The starting design was an 85-residue minibinder, modelled against a peptidyl-prolyl cis-trans isomerase.

Target: MTQKINPGDIVEIEYEGRLKDGKLFDSSKKEGQSQPLKFKVGSGEVIGGFDNAVLGMEKGESKDFSIEPSEGYGEIKEDLKKEIPKSVLPKNPEGKEPSPGMILILQGPNGERIPARIDRVTEENILLDLNHPLAGEKLFFKIKVVDIQPGKKSLEDSKVD

Starting design: MSDDDSLELLRDEDGEIVSIVYRIGDDELIAQFESFESMIEVFRRVRRRLRRRGNRRLLRLFRRFVRSLARRYRRPFGAFDELLQ

Predicted structure:
């Protein structure tokens, strides 16, 4: 008789995330110490494929699964690519020219900061890519459920009695 | 409140950090990094230095800056986790 993860529960998950080529992009183990990911299931705090994968798991259970981009960090969106003139960039204090792969931190209209990757440089322009760094990637996770706490909403939803 | 709140960059002779230049104010302030990974590494160095020196005000400003970047990324995406502790 063990508790299974349901929507609204708060869970703690150890995880390891890799790309198709096996490169580790993230892990709950930091400097040899486990720091499990804690989140409320179904709340939108985590990518959808991860949220879905934990449903029905029990404490102590481990699982391997993959997530397609549409349920991960998204497909690459062309409308998040924009071209700007090179002349708009402020002077680089180090004198380095813009080149593909560089990250620029831009300021959005509401004052928010937006990382953008230089996708391409032409004679007069730069194509910026504001997609998530892992957009378009299929993700491969190994996880283990460390703890499950029933959500307060599920306790309140027992109001039939 | 000032029009030129900016947190300037750092770079050095012996490579310490190599940049965060941004100024808000008239907009276009750009911090540049050679890659996403390089950006995170620079942030680690800045955080370590600010903590060692006990500069409470700059550390708070740095965390606010990093948090504004981190908000764009749904979890799990632990690249910024250590920086925000």
């Amino acid at each position: 008789m063990t508790q299974k993860i349901n929507p609204g529960d708060i869970v703690e998950i150890e995880y390891e995330g890799r790309l198709k080529d096996g490169k580790l992009f993230d892990s709950s183990k930091k400097e040899g110490q486990s720091q499990p990911l804690k989140f409320k299931v179904g709340s939108g705090e985590v990518i959808g494929g991860f949220d879905n994968a934990v449903l029905g798991m029990e404490k102590g259970e481990s699982k391997d699964f993959s997530i397609e981009p549409s349920e991960g960090y998204g497909e690459i969106k062309e409308d998040l690519k924009k071209e700007i003139p090179k002349s708009v960039l402020p002077k680089n204090p180090e004198g380095k020219e813009p080149s593909p792969g560089m990250i620029l931190i831009l300021q959005g209209p509401n004052g928010e900061r937006i990382p953008a990757r230089i996708d391409r440089v032409t004679e007069e322009n730069i194509l910026l890519d504001l997609n998530h760094p892992l957009a378009g990637e299929k993700l491969f996770f190994k996880i283990k459920v460390v703890d499950i706490q029933p959500g307060k909403k599920s306790l309140e939803d027992s109001k039939v009695d | 409140m000032s029009d030129d709140d900016s947190l300037e960059l750092l770079r050095d002779e012996d490579g310490e950090i190599v940049s965060i230049v941004y100024r808000i104010g008239d907009d276009e302030l750009i911090a540049q990094f050679e890659s996403f990974e390089s950006m995170i590494e620079v942030f680690r160095r800045v955080r370590r230095r600010l903590r060692r020196r006990g500069n409470r005000r700059l550390l708070r400003l740095f965390r606010r800056f990093v948090r504004s970047l981190a908000r764009r990324y749904r979890r799990p995406f632990g690249a910024f986790d250590e920086l925000l502790q």

The binder's third strand paired with a target strand through backbone hydrogen bonds to I103 and I105, while its second helix lay against target R113, I114 and P115. The following loop set binder P76 among target Y15, L37, I47, F50 and F141. All structures and outcomes described here were computed, and none was measured. Each variant was made from the running best and compared with it.

## Variant 1: positions 34 and 36

Together, E34→T and F36→Y were predicted to be severely harmful. Binder loop residue E34 had formed a salt bridge with target K96, and F36, in the binder's first helix, had rested against target I103 and P133. The swaps removed a charge and added a hydroxyl at a nonpolar contact. Either could have been responsible, and the complex could not be modelled reliably.

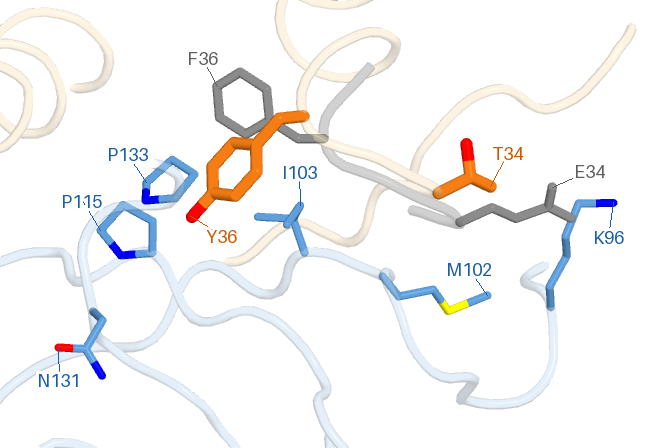
E34→T and F36→Y near target K96, I103 and P133, with old side chains gray, new ones orange and target residues blue. Here and below, any dashes link polar atoms that lie close in one sampled model; the text goes by what most predictions agree on, which may be fewer bonds.

## Variant 2: position 32

Q32→M, in the third strand, was predicted to be harmless but brought no gain. Glutamine had hydrogen-bonded to target N92 and touched L104. Methionine kept the latter contact and exchanged the hydrogen bond for packing against target M102, apparently an even trade.

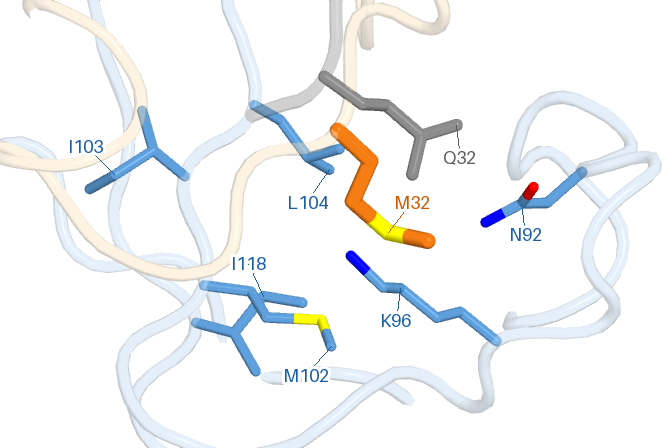
Q32→M beside target N92, M102 and L104.

## Variant 3: positions 18 and 82

V18→E with E82→R was predicted to destabilize the complex. Position 18, in the second strand, had no persistent contact either way. In the third helix, arginine removed a like-charge pairing with target E31 but lay against K30, possibly replacing one repulsion with another. Binder F77 also lost its backbone hydrogen bond to target D26.

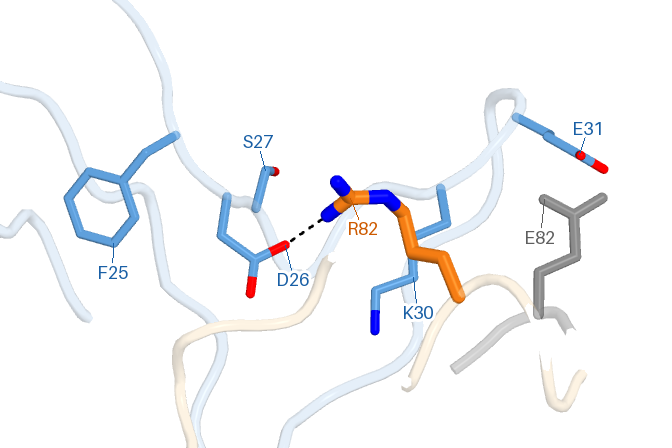
E82→R near target D26, K30 and E31.

## Variant 4: positions 18 and 32

The pairing of V18→I and Q32→V was predicted to be neutral. Residue 18 still made no lasting contact. Valine kept the packing against target L104 without the hydrogen bond to N92, again suggesting that this bond was dispensable.

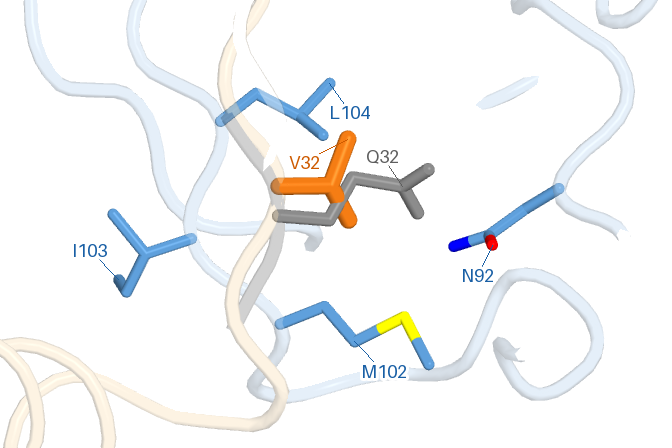
Q32→V beside target N92 and L104.

## Variant 5: position 75

R75→F was predicted to destabilize the complex greatly. This loop arginine had touched target L37, formed a salt bridge with E45 and hydrogen-bonded to the backbones of K38 and I47. No reliable placement emerged with phenylalanine, whose rigid, uncharged ring probably suited this partly polar site poorly.

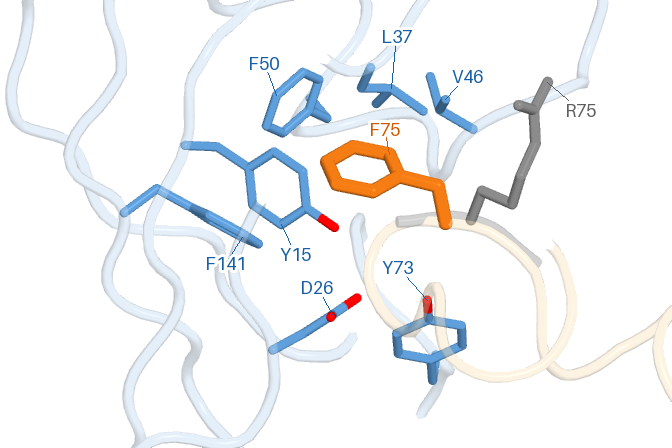
R75→F with target Y15, L37, F50 and F141.

## Variant 6: positions 74 and 82

R74→F and E82→N were predicted to be very harmful in combination. Binder loop residue R74 had lain against target I47, and binder E82 near target E31. Asparagine might have eased that repulsion, but the modelled complex was too uncertain to show what either swap did.

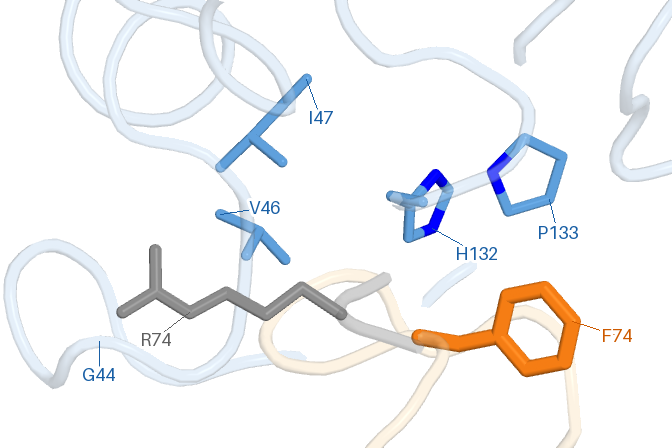
R74→F near target V46 and I47.

## Variant 7: position 34

On its own, E34→L was predicted to be harmful. Leucine still reached target K96 but could not reproduce glutamate's salt bridge, which suggests that charge mattered more than simple contact. The starting design remained the running best.

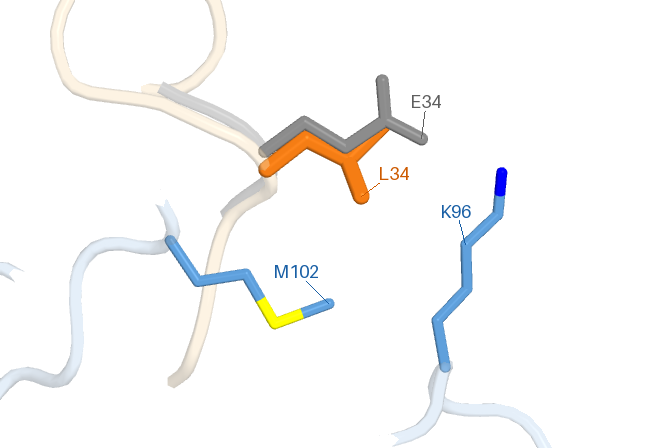
E34→L beside target K96 and M102.

## Variant 8: positions 27 and 29

D27→W with L29→I was predicted to stabilize the complex, and this variant became the running best. The loop aspartate had lacked a persistent partner, whereas tryptophan's broad ring covered target L106, Q107, G108, P109 and I114. In the third strand, leucine had only grazed the target, but isoleucine settled against its L89 and L104.

Binder E28 also gained a backbone hydrogen bond with target Q107, and binder I24 met target V88, although binder Q32 loosened from target L104. Wider packing plausibly explained the gain, but neither swap was tested alone.

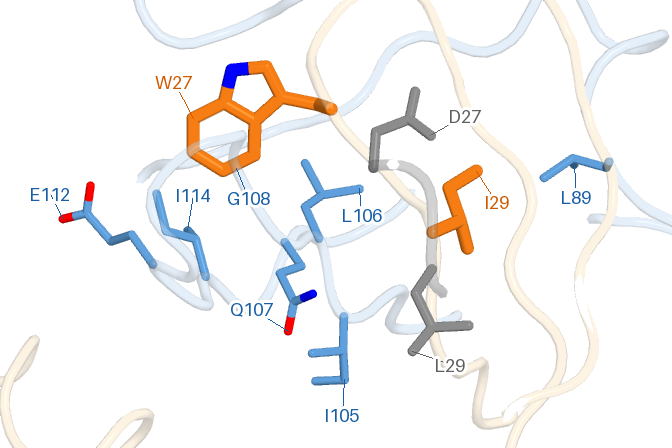
D27→W and L29→I among target L89, L106, Q107 and I114.

## Variant 9: position 32

In this new setting, Q32→M was predicted to be helpful, and it was carried forward. Glutamine now only brushed the target, while methionine packed against its M102 and L104. Unlike in variant 2, there was no hydrogen bond to surrender, which may explain why the same swap fared differently.

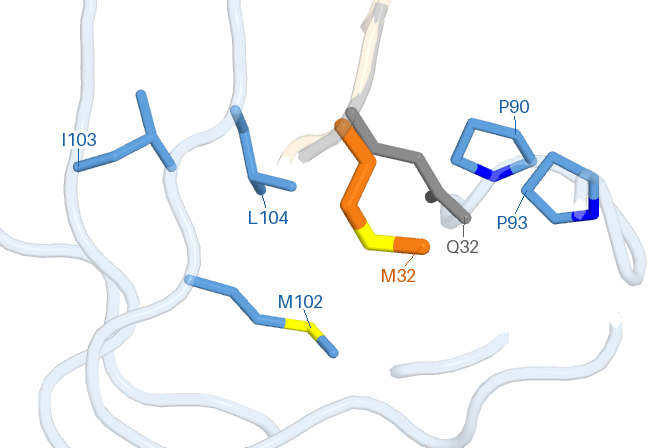
Q32→M near target P90, M102 and L104.

## Variant 10: position 28

The charge reversal E28→R was predicted to be harmless, leaving the running best unchanged. This third-strand position lost a side-chain hydrogen bond to target Q107 but kept the backbone one, which seemed to suffice.

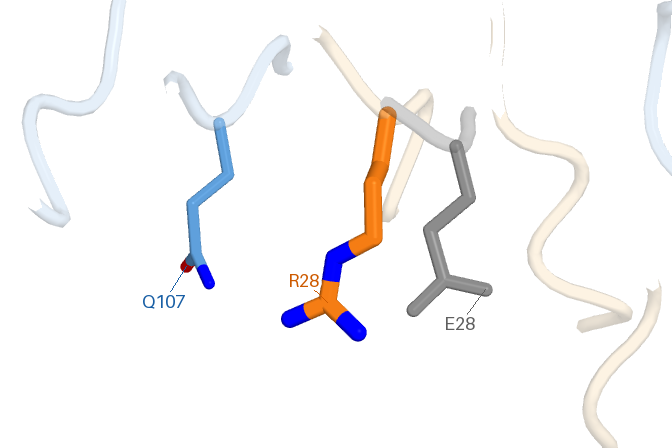
E28→R beside target Q107.

## Variant 11: positions 20, 32, 37 and 69

Combining I20→W, M32→Y, E37→W and L69→I was predicted to destabilize the complex severely. Second-strand residue 20 left target L80, K82 and L130 for P90 and P93. First-helix residue 37 lost its salt bridge with target K23, second-helix residue 69 lost target I105, and binder W27 lost target P109 and E112. Tyrosine added a hydrogen bond to target N92, but the scattered losses presumably outweighed it.

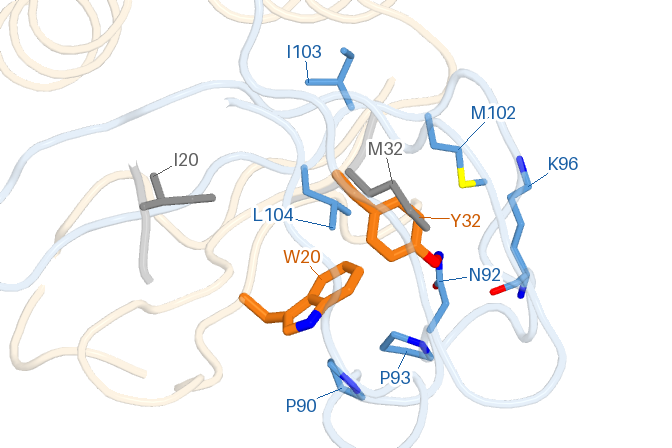
I20→W and M32→Y with target P90, N92, P93 and L104.

## Variant 12: position 75

R75→A was predicted to be harmful. Alanine still touched target L37 and made backbone hydrogen bonds with E45 and I47. However, the salt bridge to target E45 and the bond to K38 disappeared, and binder P76 slipped off target L37. Alanine apparently offered too little side chain to secure the loop.

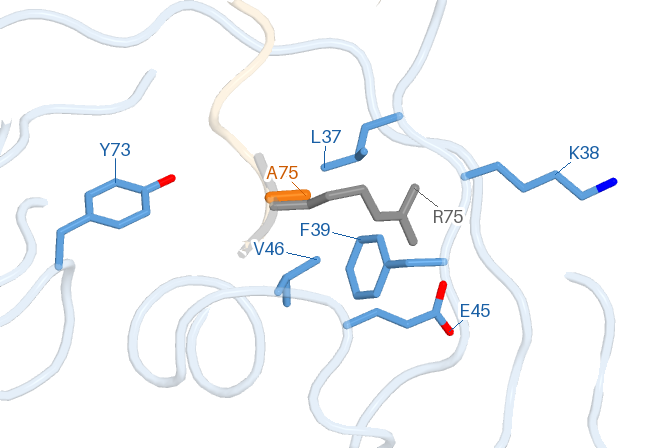
R75→A beside target L37, K38 and E45.

## Variant 13: position 22

Y22→A, in the second strand, was predicted to make little difference and was not kept. Tyrosine had rested on target K82 and I84. Alanine touched target V88 instead, while binder I24 moved from that valine to target I84, perhaps compensating for the missing ring.

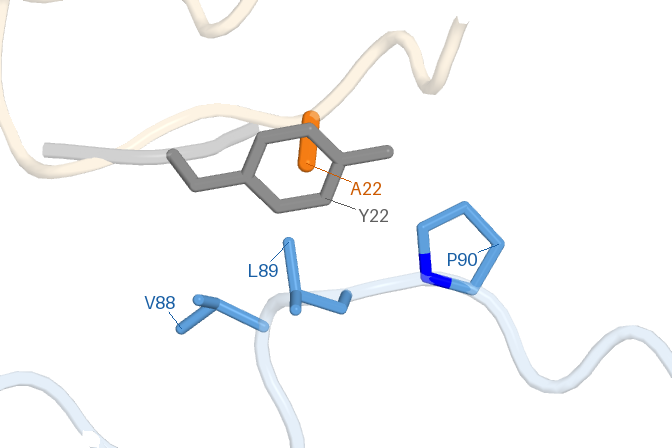
Y22→A near target V88, L89 and P90, with the old binder superimposed on the new pose.

## Variant 14: positions 28 and 32

Made together, E28→L and M32→I were predicted to destabilize the complex. Leucine kept only the backbone bond to target Q107, and isoleucine touched target P90 in place of M102 while retaining L104. Arginine had shed the same side-chain bond harmlessly, so that loss alone seemed an unlikely cause, though either new side chain could have been at fault.

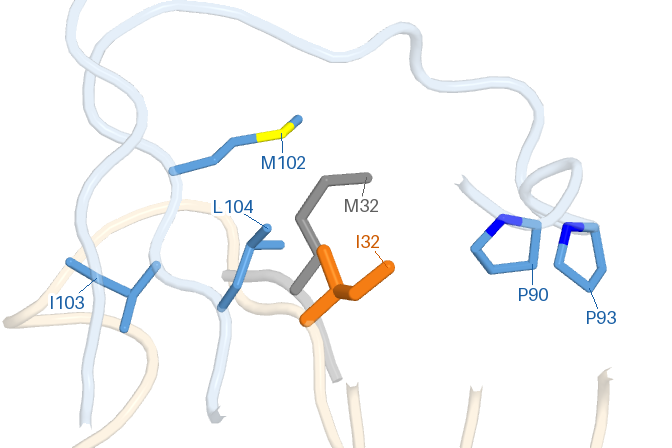
M32→I among target P90, M102 and L104.

## Variant 15: positions 18 and 75

V18→G with R75→K was predicted to be harmless, though no improvement. Glycine gave up only glancing contacts, and binder M32 lost target M102 without evident cost. Lysine made the same contacts as alanine had, so these did not explain its better showing. Its length, or its positive charge near target E45, may have helped.

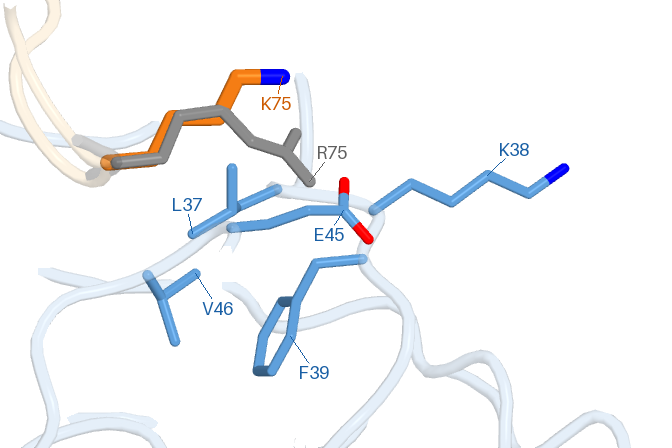
R75→K beside target L37, K38 and E45.

## Variant 16: positions 18, 28, 34 and 72

V18→T, E28→R, E34→D and R72→N were jointly predicted to be helpful, and all entered the running best. In the second helix, asparagine preserved the packing against target I114 and added a hydrogen bond to the backbone of R113. Aspartate retained the salt bridge with target K96, arginine kept the backbone bond to target Q107, and threonine had no lasting partner. The new hydrogen bond was a plausible contributor, but its effect was never isolated.

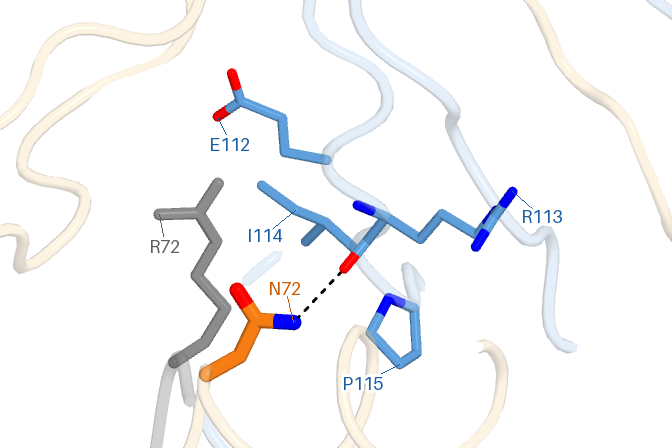
R72→N beside target R113 and I114.

## Variant 17: positions 36 and 65

F36→M with F65→P was predicted to be highly harmful and was discarded. Binder F36 had covered target I103 and P133, and binder F65 had leaned on target R113. No dependable model of the complex emerged. Proline, lacking a backbone NH, may have disrupted the second helix, although losing either aromatic ring could also have mattered.

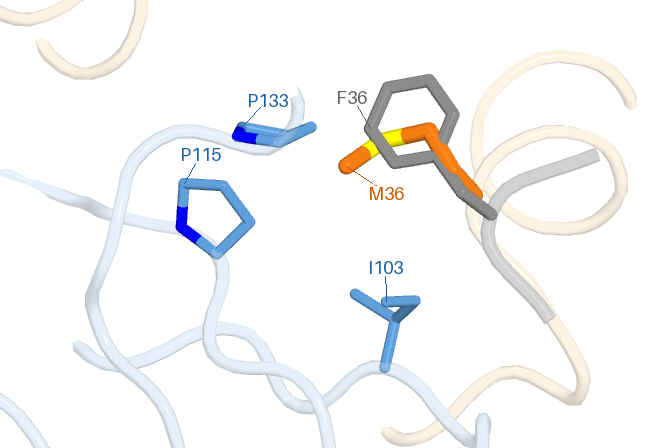
F36→M near target I103, P115 and P133.

## The resulting design

Variant 16 was the best overall, and its complex was predicted to be far more stable than the starting one. It carried V18→T, D27→W, E28→R, L29→I, Q32→M, E34→D and R72→N.

Final design: MSDDDSLELLRDEDGEITSIVYRIGDWRIIAMFDSFESMIEVFRRVRRRLRRRGNRRLLRLFRRFVRSLARNYRRPFGAFDELLQ

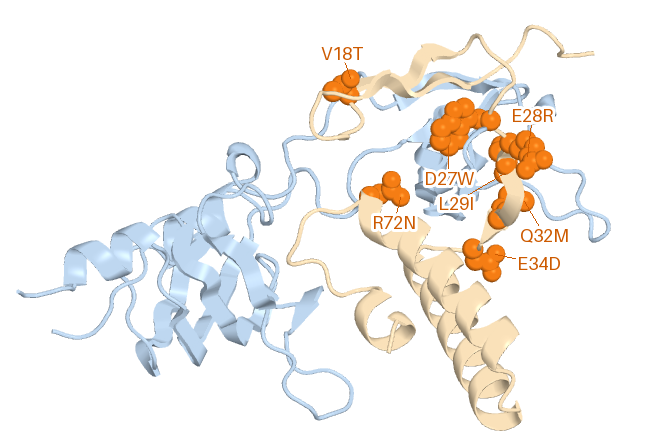
The whole final complex, with the target pale blue, the binder pale orange and side chains changed from the start shown as orange spheres.

The predictions favored a binder strand paired with the target backbone from I103 to Q107 and flanked by nonpolar packing. Tryptophan at binder position 27 with isoleucine at 29 supplied that packing, and methionine at 32 helped once they were present. The best design also kept F36 against target I103 and P133, placed an asparagine at 72 within reach of the target backbone, and held P76 in the target's aromatic pocket, although that proline was never varied.

Among charged residues, the predictions favored an acid at binder position 34, facing target K96, and a long, positive side chain at 75, near target E45. Binder positions 18 and 22 appeared less demanding. The predictions argued against neutralizing 34 or placing alanine or phenylalanine at 75. Less certainly, because these swaps came in combinations, they also argued against replacing binder F36 or R74, introducing several bulky aromatics at once, or putting proline in the second helix.